Antibody Fv design against a bacterial monooxygenase

A glutamine in a surface loop, just past a helix rich in arginine, marks the center of this site on a bacterial monooxygenase. Both chains of the starting antibody Fv reach it.

Target: MITAIVTARIPEGMTYEKYLENTNRIASRFRQIPGLIRKNFLFSEAQGLGGGVYLWESREDADRCYAGVWRENFMKAFGVEPSIAFFDTPVVVDNVAGKIVQAA

Starting design: VH: QVQLVQSGAEVKKPGASVKVSCKGSGYDSLDSAMHWVRQAPGQRLEWIGEILYFGKYAKYNQKFKGRVTLTVDISASTAYMELSSLRSEDTAVYYCARTDLKDDNGFALDIWGQGTLVTVSS VL: DVVMTQSPLSLPVTPGEPASISCRSSQSPGPFSRNNDPNWYLQKPGQSPQLLIYGVSKRASGVPDRFSGSGSGTDFTLKISRVEAEDVGVYYCMQHNRRTSTFGQGTKVEIK

This is the structural model for those sequences.
């Protein structure tokens, strides 16, 4: 399992309300991406940052997504290149599902 | 209204390739996934694969891995299935069917194309 | 890979009587997978398949209320409370996870 933390500066004049409208409009497009377990869309007015936290089944799945149309759409939305940090994810604790999931 | 219209029947020789098209209308393709399903004469439905218009990500039934390629043309709202190295057992009706990713519908195949007969014979 | 097993594979029925089709998944859902909540399809003779039931028990638009779905875990059932002549065809259950989709073998319903 791999966690990807994607960040970029938010565009000038971007409000939380507009960001929320935009992310709600596109959220469904992530529902069946191969290997994507979870995506959290992120916004911090205080830091001037937006992005996402992604939980992936494999690094290969993540690389395939980030090399494709996702990158073009990110550049259109943010106007800057994303910063992407990858982390091995040895364990996930999911209190909603009531599960502890260990990396295979 | 929402429709899927497939290309016409094809007759192929063993070893050839076939490319079936599926044009969607009446919906935004970026919010959808396209599935491909085949049915040989007298046989059950068999899932081939799925492609997302957004990002063009594909999933395949391992039975067809290496012989099937799924692609999309987003501007034309058209999906394609190409099957290579054809054999006589690939003779089947090939269907496209969509999932509306905006609906909480269990990823059901809610709209089906009319089917495309592909016949492989020497 | 998930295997979906239907029973029976052939179901001759008398019009007006109930019919029941079972579908069983070979696997429980994985830790991050969706439940094995199948969709049900009917393929009438000479036609493309059509959606009947989604999300275990929800009827698709235009599907009569004589069709119902139930089940949980790995075991699911489609019921027809009173079979009509127009209900003949092959019924398929299907599951979808994030990697693959799988149809059952089909159940041929015909009037005896």
């Amino acid at each position: 399992m791999i966690t990807a933390i994607v960040t970029a500066r938010i565009p000038e004049g971007m409000t939380y309300e507009k960001y929320l409208e935009n992310t709600n409009r596109i959220a469904s497009r992530f529902r069946q991406i191969p290997g994507l377990i979870r995506k959290n869309f992120l916004f911090s007015e205080a830091q001037g940052l937006g992005g996402g936290v992604y939980l992936w089944e494999s690094r290969e799945d993540a690389d395939r997504c980030y090399a494709g149309v996702w990158r073009e759409n990110f550049m259109k939305a943010f106007g800057v290149e994303p910063s992407i940090a990858f982390f091995d994810t040895p364990v996930v604790v999911d209190n909603v599902a009531g599960k502890i999931v260990q990396a295979a | 209204q929402v429709q899927l219209v497939q290309s016409g029947a094809e007759v192929k020789k063993p070893g050839a390739s076939v490319k079936v098209s599926c044009k969607g209308s009446g919906y935004d393709s970026l919010d959808s996934a396209m599935h491909w399903v085949r049915q040989a004469p007298g046989q059950r439905l068999e899932w081939i694969g799925e492609i997302l218009y957004f990002g063009k990500y594909a999933k395949y039934n391992q039975k067809f891995k290496g012989r099937v390629t799924l692609t999309v043309d987003i501007s034309a709202s058209t999906a394609y299935m190409e099957l290579s190295s054809l054999r006589s057992e690939d003779t089947a009706v090939y269907y496209c069917a969509r999932t509306d990713l905006k609906d909480d519908n269990g990823f059901a195949l809610d709209i089906w194309g009319q089917g495309t007969l592909v016949t492989v014979s020497s | 890979d998930v295997v979906m097993t239907q029973s029976p594979l052939s179901l001759p029925v008398t019009p007006g009587e109930p019919a029941s089709i079972s579908c069983r998944s070979s696997q429980s859902p994985g830790p991050f997978s969706r439940n094995n909540d199948p969709n049900w399809y009917l393929q009438k003779p000479g036609q493309s398949p059509q959606l009947l039931i989604y999300g275990v028990s929800k009827r698709a638009s235009g599907v009569p209320d004589r069709f119902s779905g139930s089940g949980s875990g790995t075991d699911f059932t489609l019921k027809i409370s009173r079979v009509e002549a127009e209900d003949v065809g092959v019924y398929y259950c299907m599951q979808h996870n994030r990697r693959t989709s799988t149809f059952g073998q089909g159940t041929k319903v015909e009037i005896k």

All structures here are modeled, and every effect on binding is predicted rather than measured. Numbering runs sequentially along each chain, not by an antibody scheme. Binder residues carry VH or VL, and unlabeled residues belong to the target.

The first variant is VH D31L + VL P31E. In the starting design, the CDR-H1 aspartate forms a salt bridge with R29 and the CDR-L1 proline rests against V101. The variant is a far poorer predicted binder. It cannot be placed reliably on the target, so its contacts are unknown. Losing the charge pair or putting an acid beside valine could each contribute.

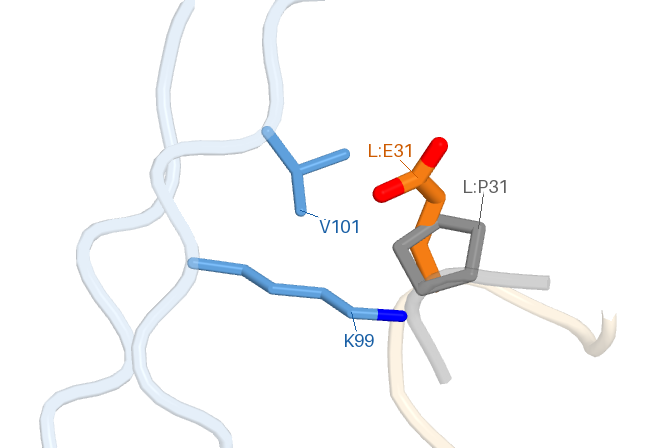
VL P31E near K99 and V101, with the old side chain gray, the new one orange and target residues blue. These views use one predicted model apiece and draw its polar contacts as dashes; some don't hold up in repeat predictions, and the text doesn't count them.

VH F54Y + VH K56Q alters CDR-H2, where the phenylalanine touches R29, F30 and I33 and the lysine has no lasting contact. This is a better predicted binder, and both replacements carry forward. The tyrosine keeps R29 and I33 and trades F30 for V69, while the glutamine stays free. CDR-L1 also gains contacts with D94, V96 and K99, so the benefit may partly reflect a shift of the whole Fv. Neither replacement can be credited alone.

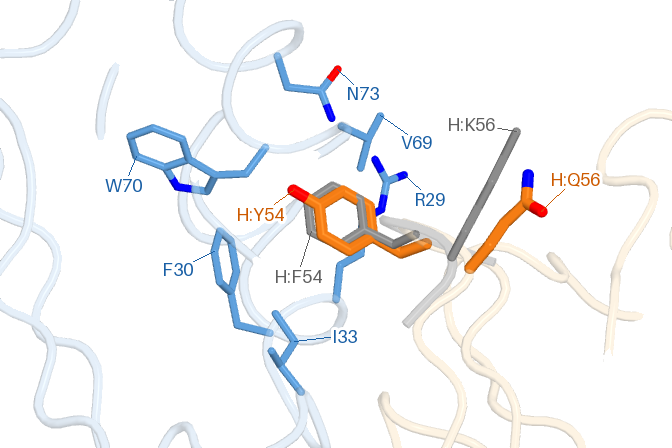
VH F54Y + VH K56Q with R29, F30, I33 and V69.

VH D31S + VH Y54H replaces that tyrosine, which meets R29, I33 and V69, and the aspartate bonded to S28 and R29. The variant is expected to be a weaker binder than the best design so far. Serine only grazes S28. Histidine keeps R29 and hydrogen-bonds to N73 but leaves I33 and V69, and VH L30 slips off R29. A lost salt bridge and less nonpolar contact are both plausible causes.

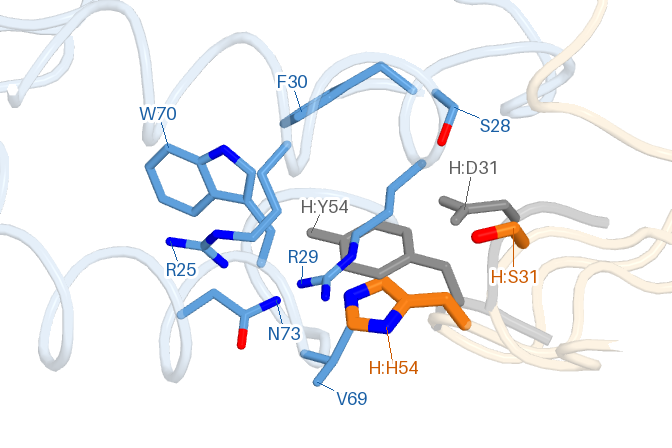
VH D31S + VH Y54H with S28, R29, V69 and N73.

In CDR-H3, VH L101I + VH K102Q changes a leucine that touches S28 and bonds to R31 through its backbone, and a lysine that brushes both. The result is a much poorer predicted binder. Isoleucine keeps the backbone bond and meets S28, R29 and Q32, and glutamine touches S28. However, VH D31 and VH K59 lose hydrogen bonds to S28 and Q32, and VH F107 leaves R31. Branching close to the backbone may unsettle the surrounding fit.

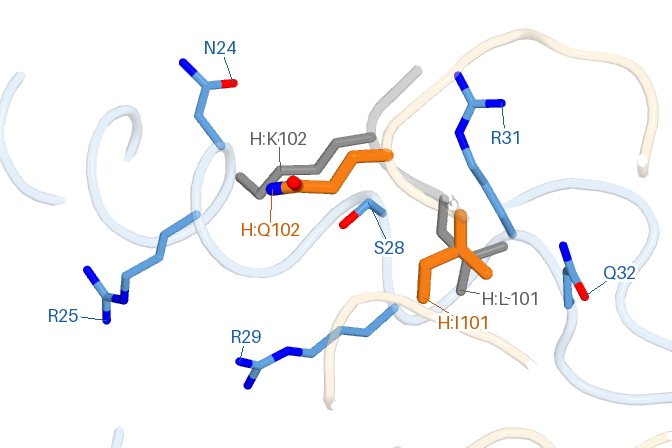
VH L101I + VH K102Q with S28, R29, R31 and Q32.

VL F32H + VL R98Y replaces a phenylalanine lying among M1, I37, L55, V92, D94 and V101, and an arginine paired with E57. A weaker binder is expected. Histidine retains only I37 and V101, and tyrosine leans on E57 without a charge pair. The smaller, polar ring probably suits this mostly hydrophobic patch less well, though the two effects are not separated.

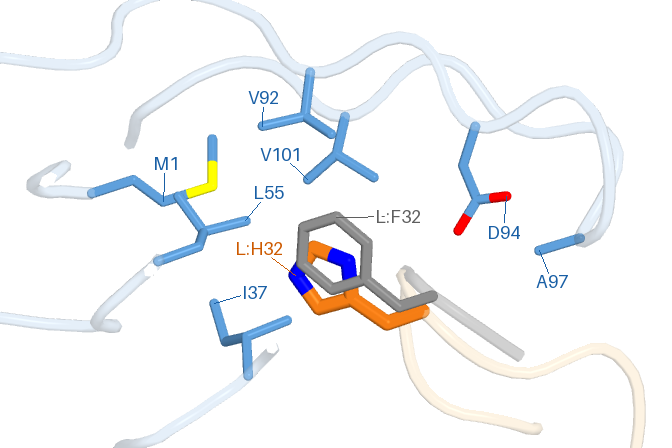
VL F32H with M1, I37, L55, V92 and V101.

VH F107H + VL R99N changes the CDR-H3 ring that covers R31 and Q32 and the CDR-L3 arginine that bridges to E57 and D61. This variant is a poorer predicted binder. Histidine hydrogen-bonds to Q32 but gives up R31, asparagine finds no stable partner, and VH K59 loses its bond to Q32. Removing the positive charge from the acidic pair is a likely cost.

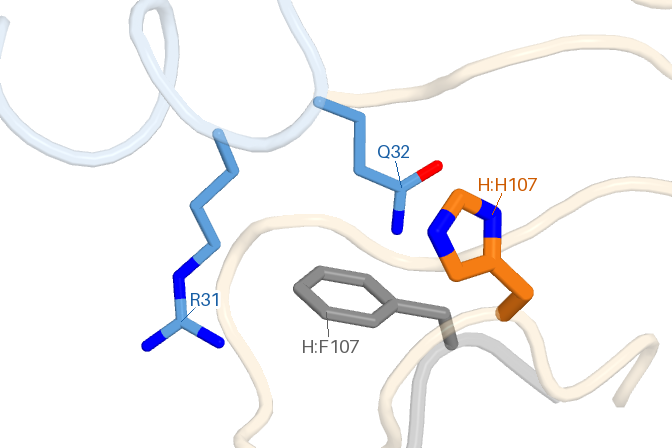
VH F107H beside R31 and Q32.

VH K102R exchanges the lysine that brushes S28 and R31. Predicted binding is essentially unchanged, and the lysine stays. Arginine makes the same glancing contacts, which suggests a peripheral side chain.

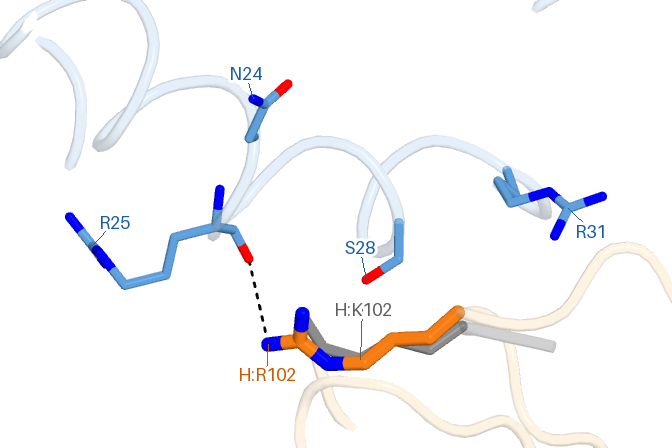
VH K102R near S28 and R31.

VH G55I adds a side chain to a CDR-H2 glycine that just reaches V69. It is a far better predicted binder and becomes the best design so far. Isoleucine settles against I33 and W70, probably covering hydrophobic surface that glycine leaves open. Its neighbors adjust too: VH D28 gains a salt bridge with R29, and VH Y54 leaves V69 for F30 and a backbone hydrogen bond to N73.

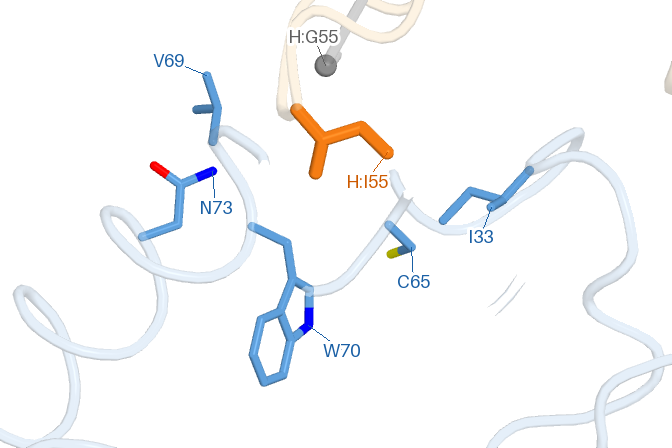
VH G55I with I33, V69, W70 and N73.

VH Y57L replaces a tyrosine that lies against P34 and R64 and hydrogen-bonds to the latter. The variant is expected to bind about as well and is not adopted. Leucine touches P34, R64 and C65, so nonpolar contact may be enough here without the hydrogen bond.

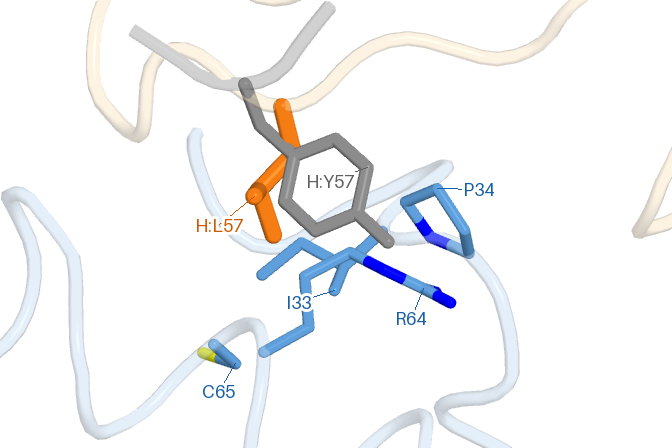
VH Y57L with P34, R64 and C65.

In CDR-H1, VH D28W replaces the aspartate now paired with R29. The outcome is a poorer predicted binder. Tryptophan makes no consistent contact, and added contacts from VH D31 to S28 and R29 apparently do not compensate. A small acid seems to suit this basic edge better than a bulky ring with nothing to rest on.

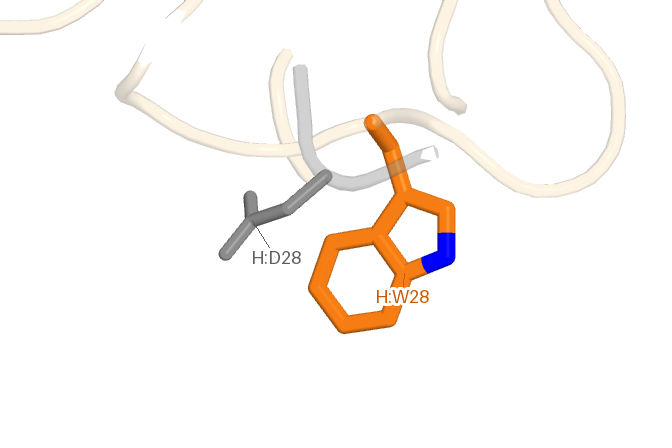
VH D28W, with the old binder laid onto the new pose and no target residue close enough to draw.

VH I55F + VH D104E changes the isoleucine against I33 and W70 and a CDR-H3 aspartate that skims R31. The pair is expected to be a stronger binder, and both replacements are kept. Phenylalanine holds I33 and W70, reaches R29 and takes over F30 from VH Y54, while glutamate still only skims R31. Fuller coverage of the aromatic patch is the likelier explanation, although no variant isolates it.

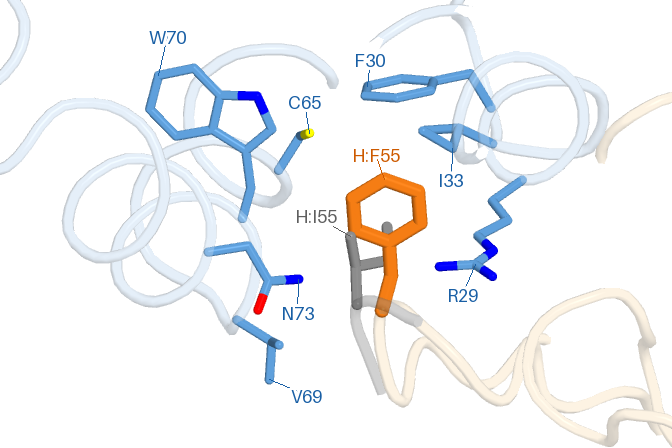
VH I55F with R29, F30, I33 and W70.

VH F107L + VL A60F alters the ring over R31 and Q32 and a CDR-L2 alanine that has no regular target partner. This is a poorer predicted binder. Leucine keeps only Q32, and the new phenylalanine stays off the target. The cost could come from losing R31 or from added bulk within the Fv, and the contacts do not settle which.

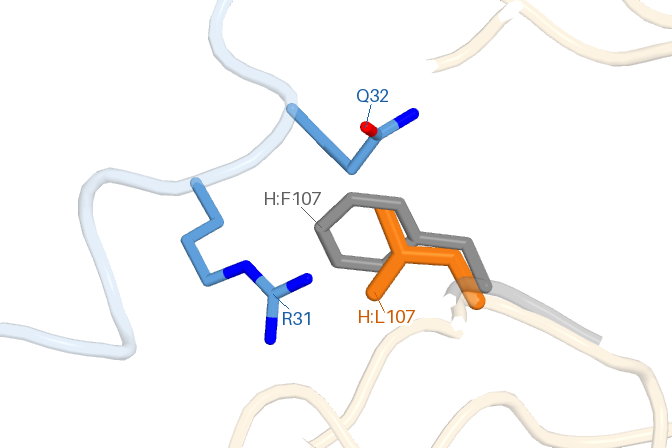
VH F107L beside R31 and Q32.

VH E104W + VL R99F replaces the glutamate at the fringe of R31 and the arginine that touches P34 and pairs with E57 and D61. A much weaker binder is expected. Tryptophan hardly engages R31, and phenylalanine rests on E57 with no charge to offer. The VH D28 salt bridge and a VL P31 backbone bond to K99 also disappear. As with VL R99N, leaving the acids unpaired probably contributes.

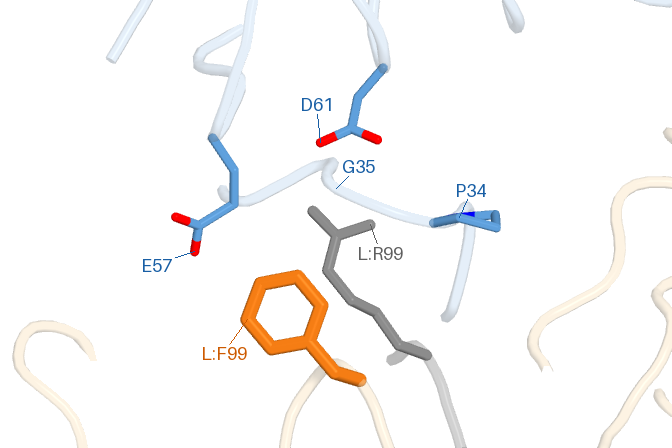
VL R99F with P34, E57 and D61.

VH L52F enlarges a CDR-H2 leucine seated against Q32 and I33. This single replacement gives a far poorer predicted binder. Phenylalanine touches the same residues and VH Y57 even gains contacts, so the contacts do not explain the drop. The ring may be too large or rigid for this central position.

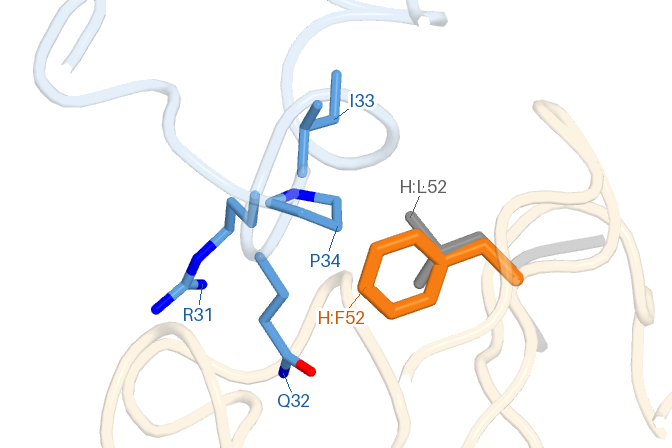
VH L52F beside Q32 and I33.

VH D103N removes the charge from a CDR-H3 residue whose backbone hydrogen-bonds to R31. The variant is a comparable predicted binder, and the aspartate stays. Asparagine makes the same bond, as might be expected of a main-chain contact.

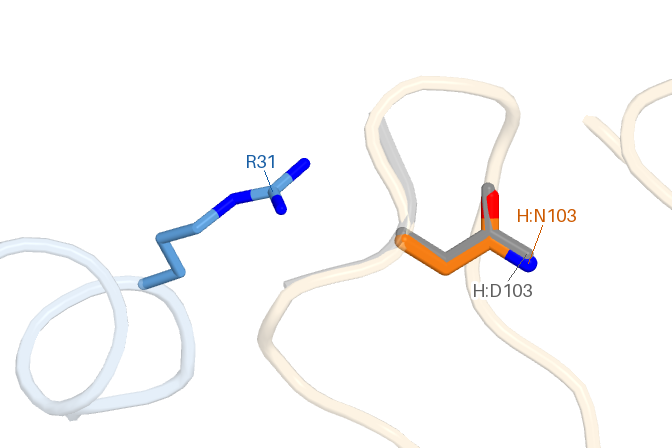
VH D103N beside R31.

VH Y57M + VH F107L changes the tyrosine against P34 and R64 and the phenylalanine against R31 and Q32. Predicted binding stays about level, and neither replacement is kept. Methionine adds I33 and C65, while leucine again holds only Q32. Elsewhere, hydrogen bonds form to N73 and Q32 and the VH D28 salt bridge is lost. Gains may offset losses, and neither ring appears indispensable.

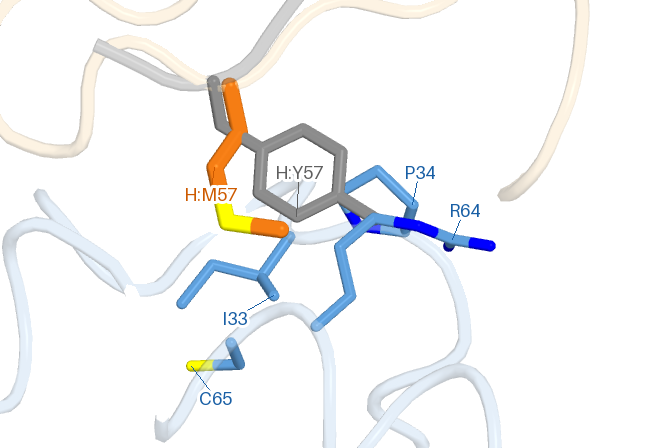
VH Y57M with I33, P34, R64 and C65.

VH D103N + VL N97G revisits the aspartate whose backbone bonds to R31, along with a CDR-L3 asparagine that has no persistent contact. The variant is expected to be a weaker binder. The backbone bond survives and glycine grazes Q32, but VH D28 loses R29 and VL R99 comes close to the like-charged R64. Since VH D103N alone is neutral, the glycine is the likely cause, perhaps by loosening its loop.

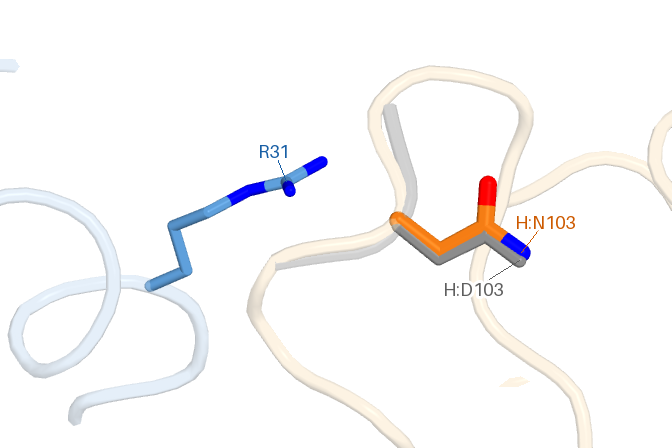
VH D103N with target R31.

VL R98A shortens the arginine that forms a salt bridge with E57. It is expected to be about as strong a binder, and the arginine is retained. Alanine touches Q32 instead. The bridge seems dispensable, possibly because VL R99 already pairs with E57, which also points toward VL F32H as the cost in the earlier VL F32H + VL R98Y.

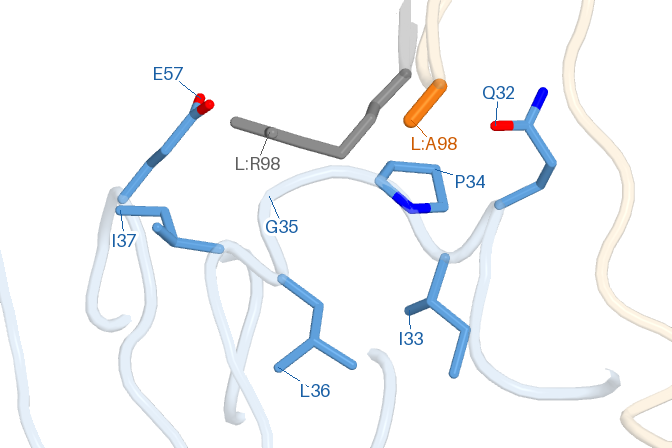
VL R98A with Q32, I37 and E57.

The best design overall is VH F54Y + VH G55F + VH K56Q + VH D104E, with VL unchanged. It is a far better predicted binder than the start, and its interface is modeled with confidence.

Final design: VH: QVQLVQSGAEVKKPGASVKVSCKGSGYDSLDSAMHWVRQAPGQRLEWIGEILYYFQYAKYNQKFKGRVTLTVDISASTAYMELSSLRSEDTAVYYCARTDLKDENGFALDIWGQGTLVTVSS VL: DVVMTQSPLSLPVTPGEPASISCRSSQSPGPFSRNNDPNWYLQKPGQSPQLLIYGVSKRASGVPDRFSGSGSGTDFTLKISRVEAEDVGVYYCMQHNRRTSTFGQGTKVEIK

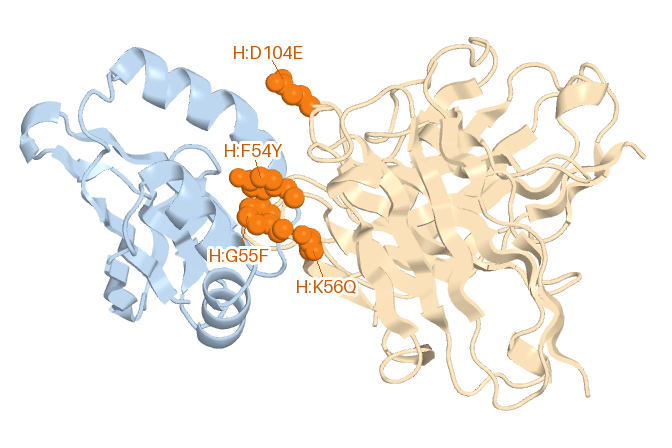
The final complex, with the target pale blue, the binder pale orange and side chains that differ from the start as orange spheres.

The predictions favor, most clearly, a large hydrophobic side chain at VH 55 against I33 and W70, with phenylalanine also reaching R29 and F30. Around the central Q32, they favor leucine at VH 52 and probably at VH 101. Complementary charges flank this core, with VH D28 and VH D31 facing R29 and VL R99 facing E57 and D61, while VL F32 covers the nonpolar patch of M1, I37, V92 and V101. Support for VH D31, VH L101, VL F32 and VL R99 comes only from paired replacements.

The replacements tried alone at VH 57, VH 102, VH 103 and VL 98 leave predicted binding about the same, so these positions offer some freedom. The predictions argue against phenylalanine at VH 52, tryptophan at VH 28 and probably glycine at VL 97, and against stripping charge from VH 31 or VL 99 or putting a small polar ring at VL 32.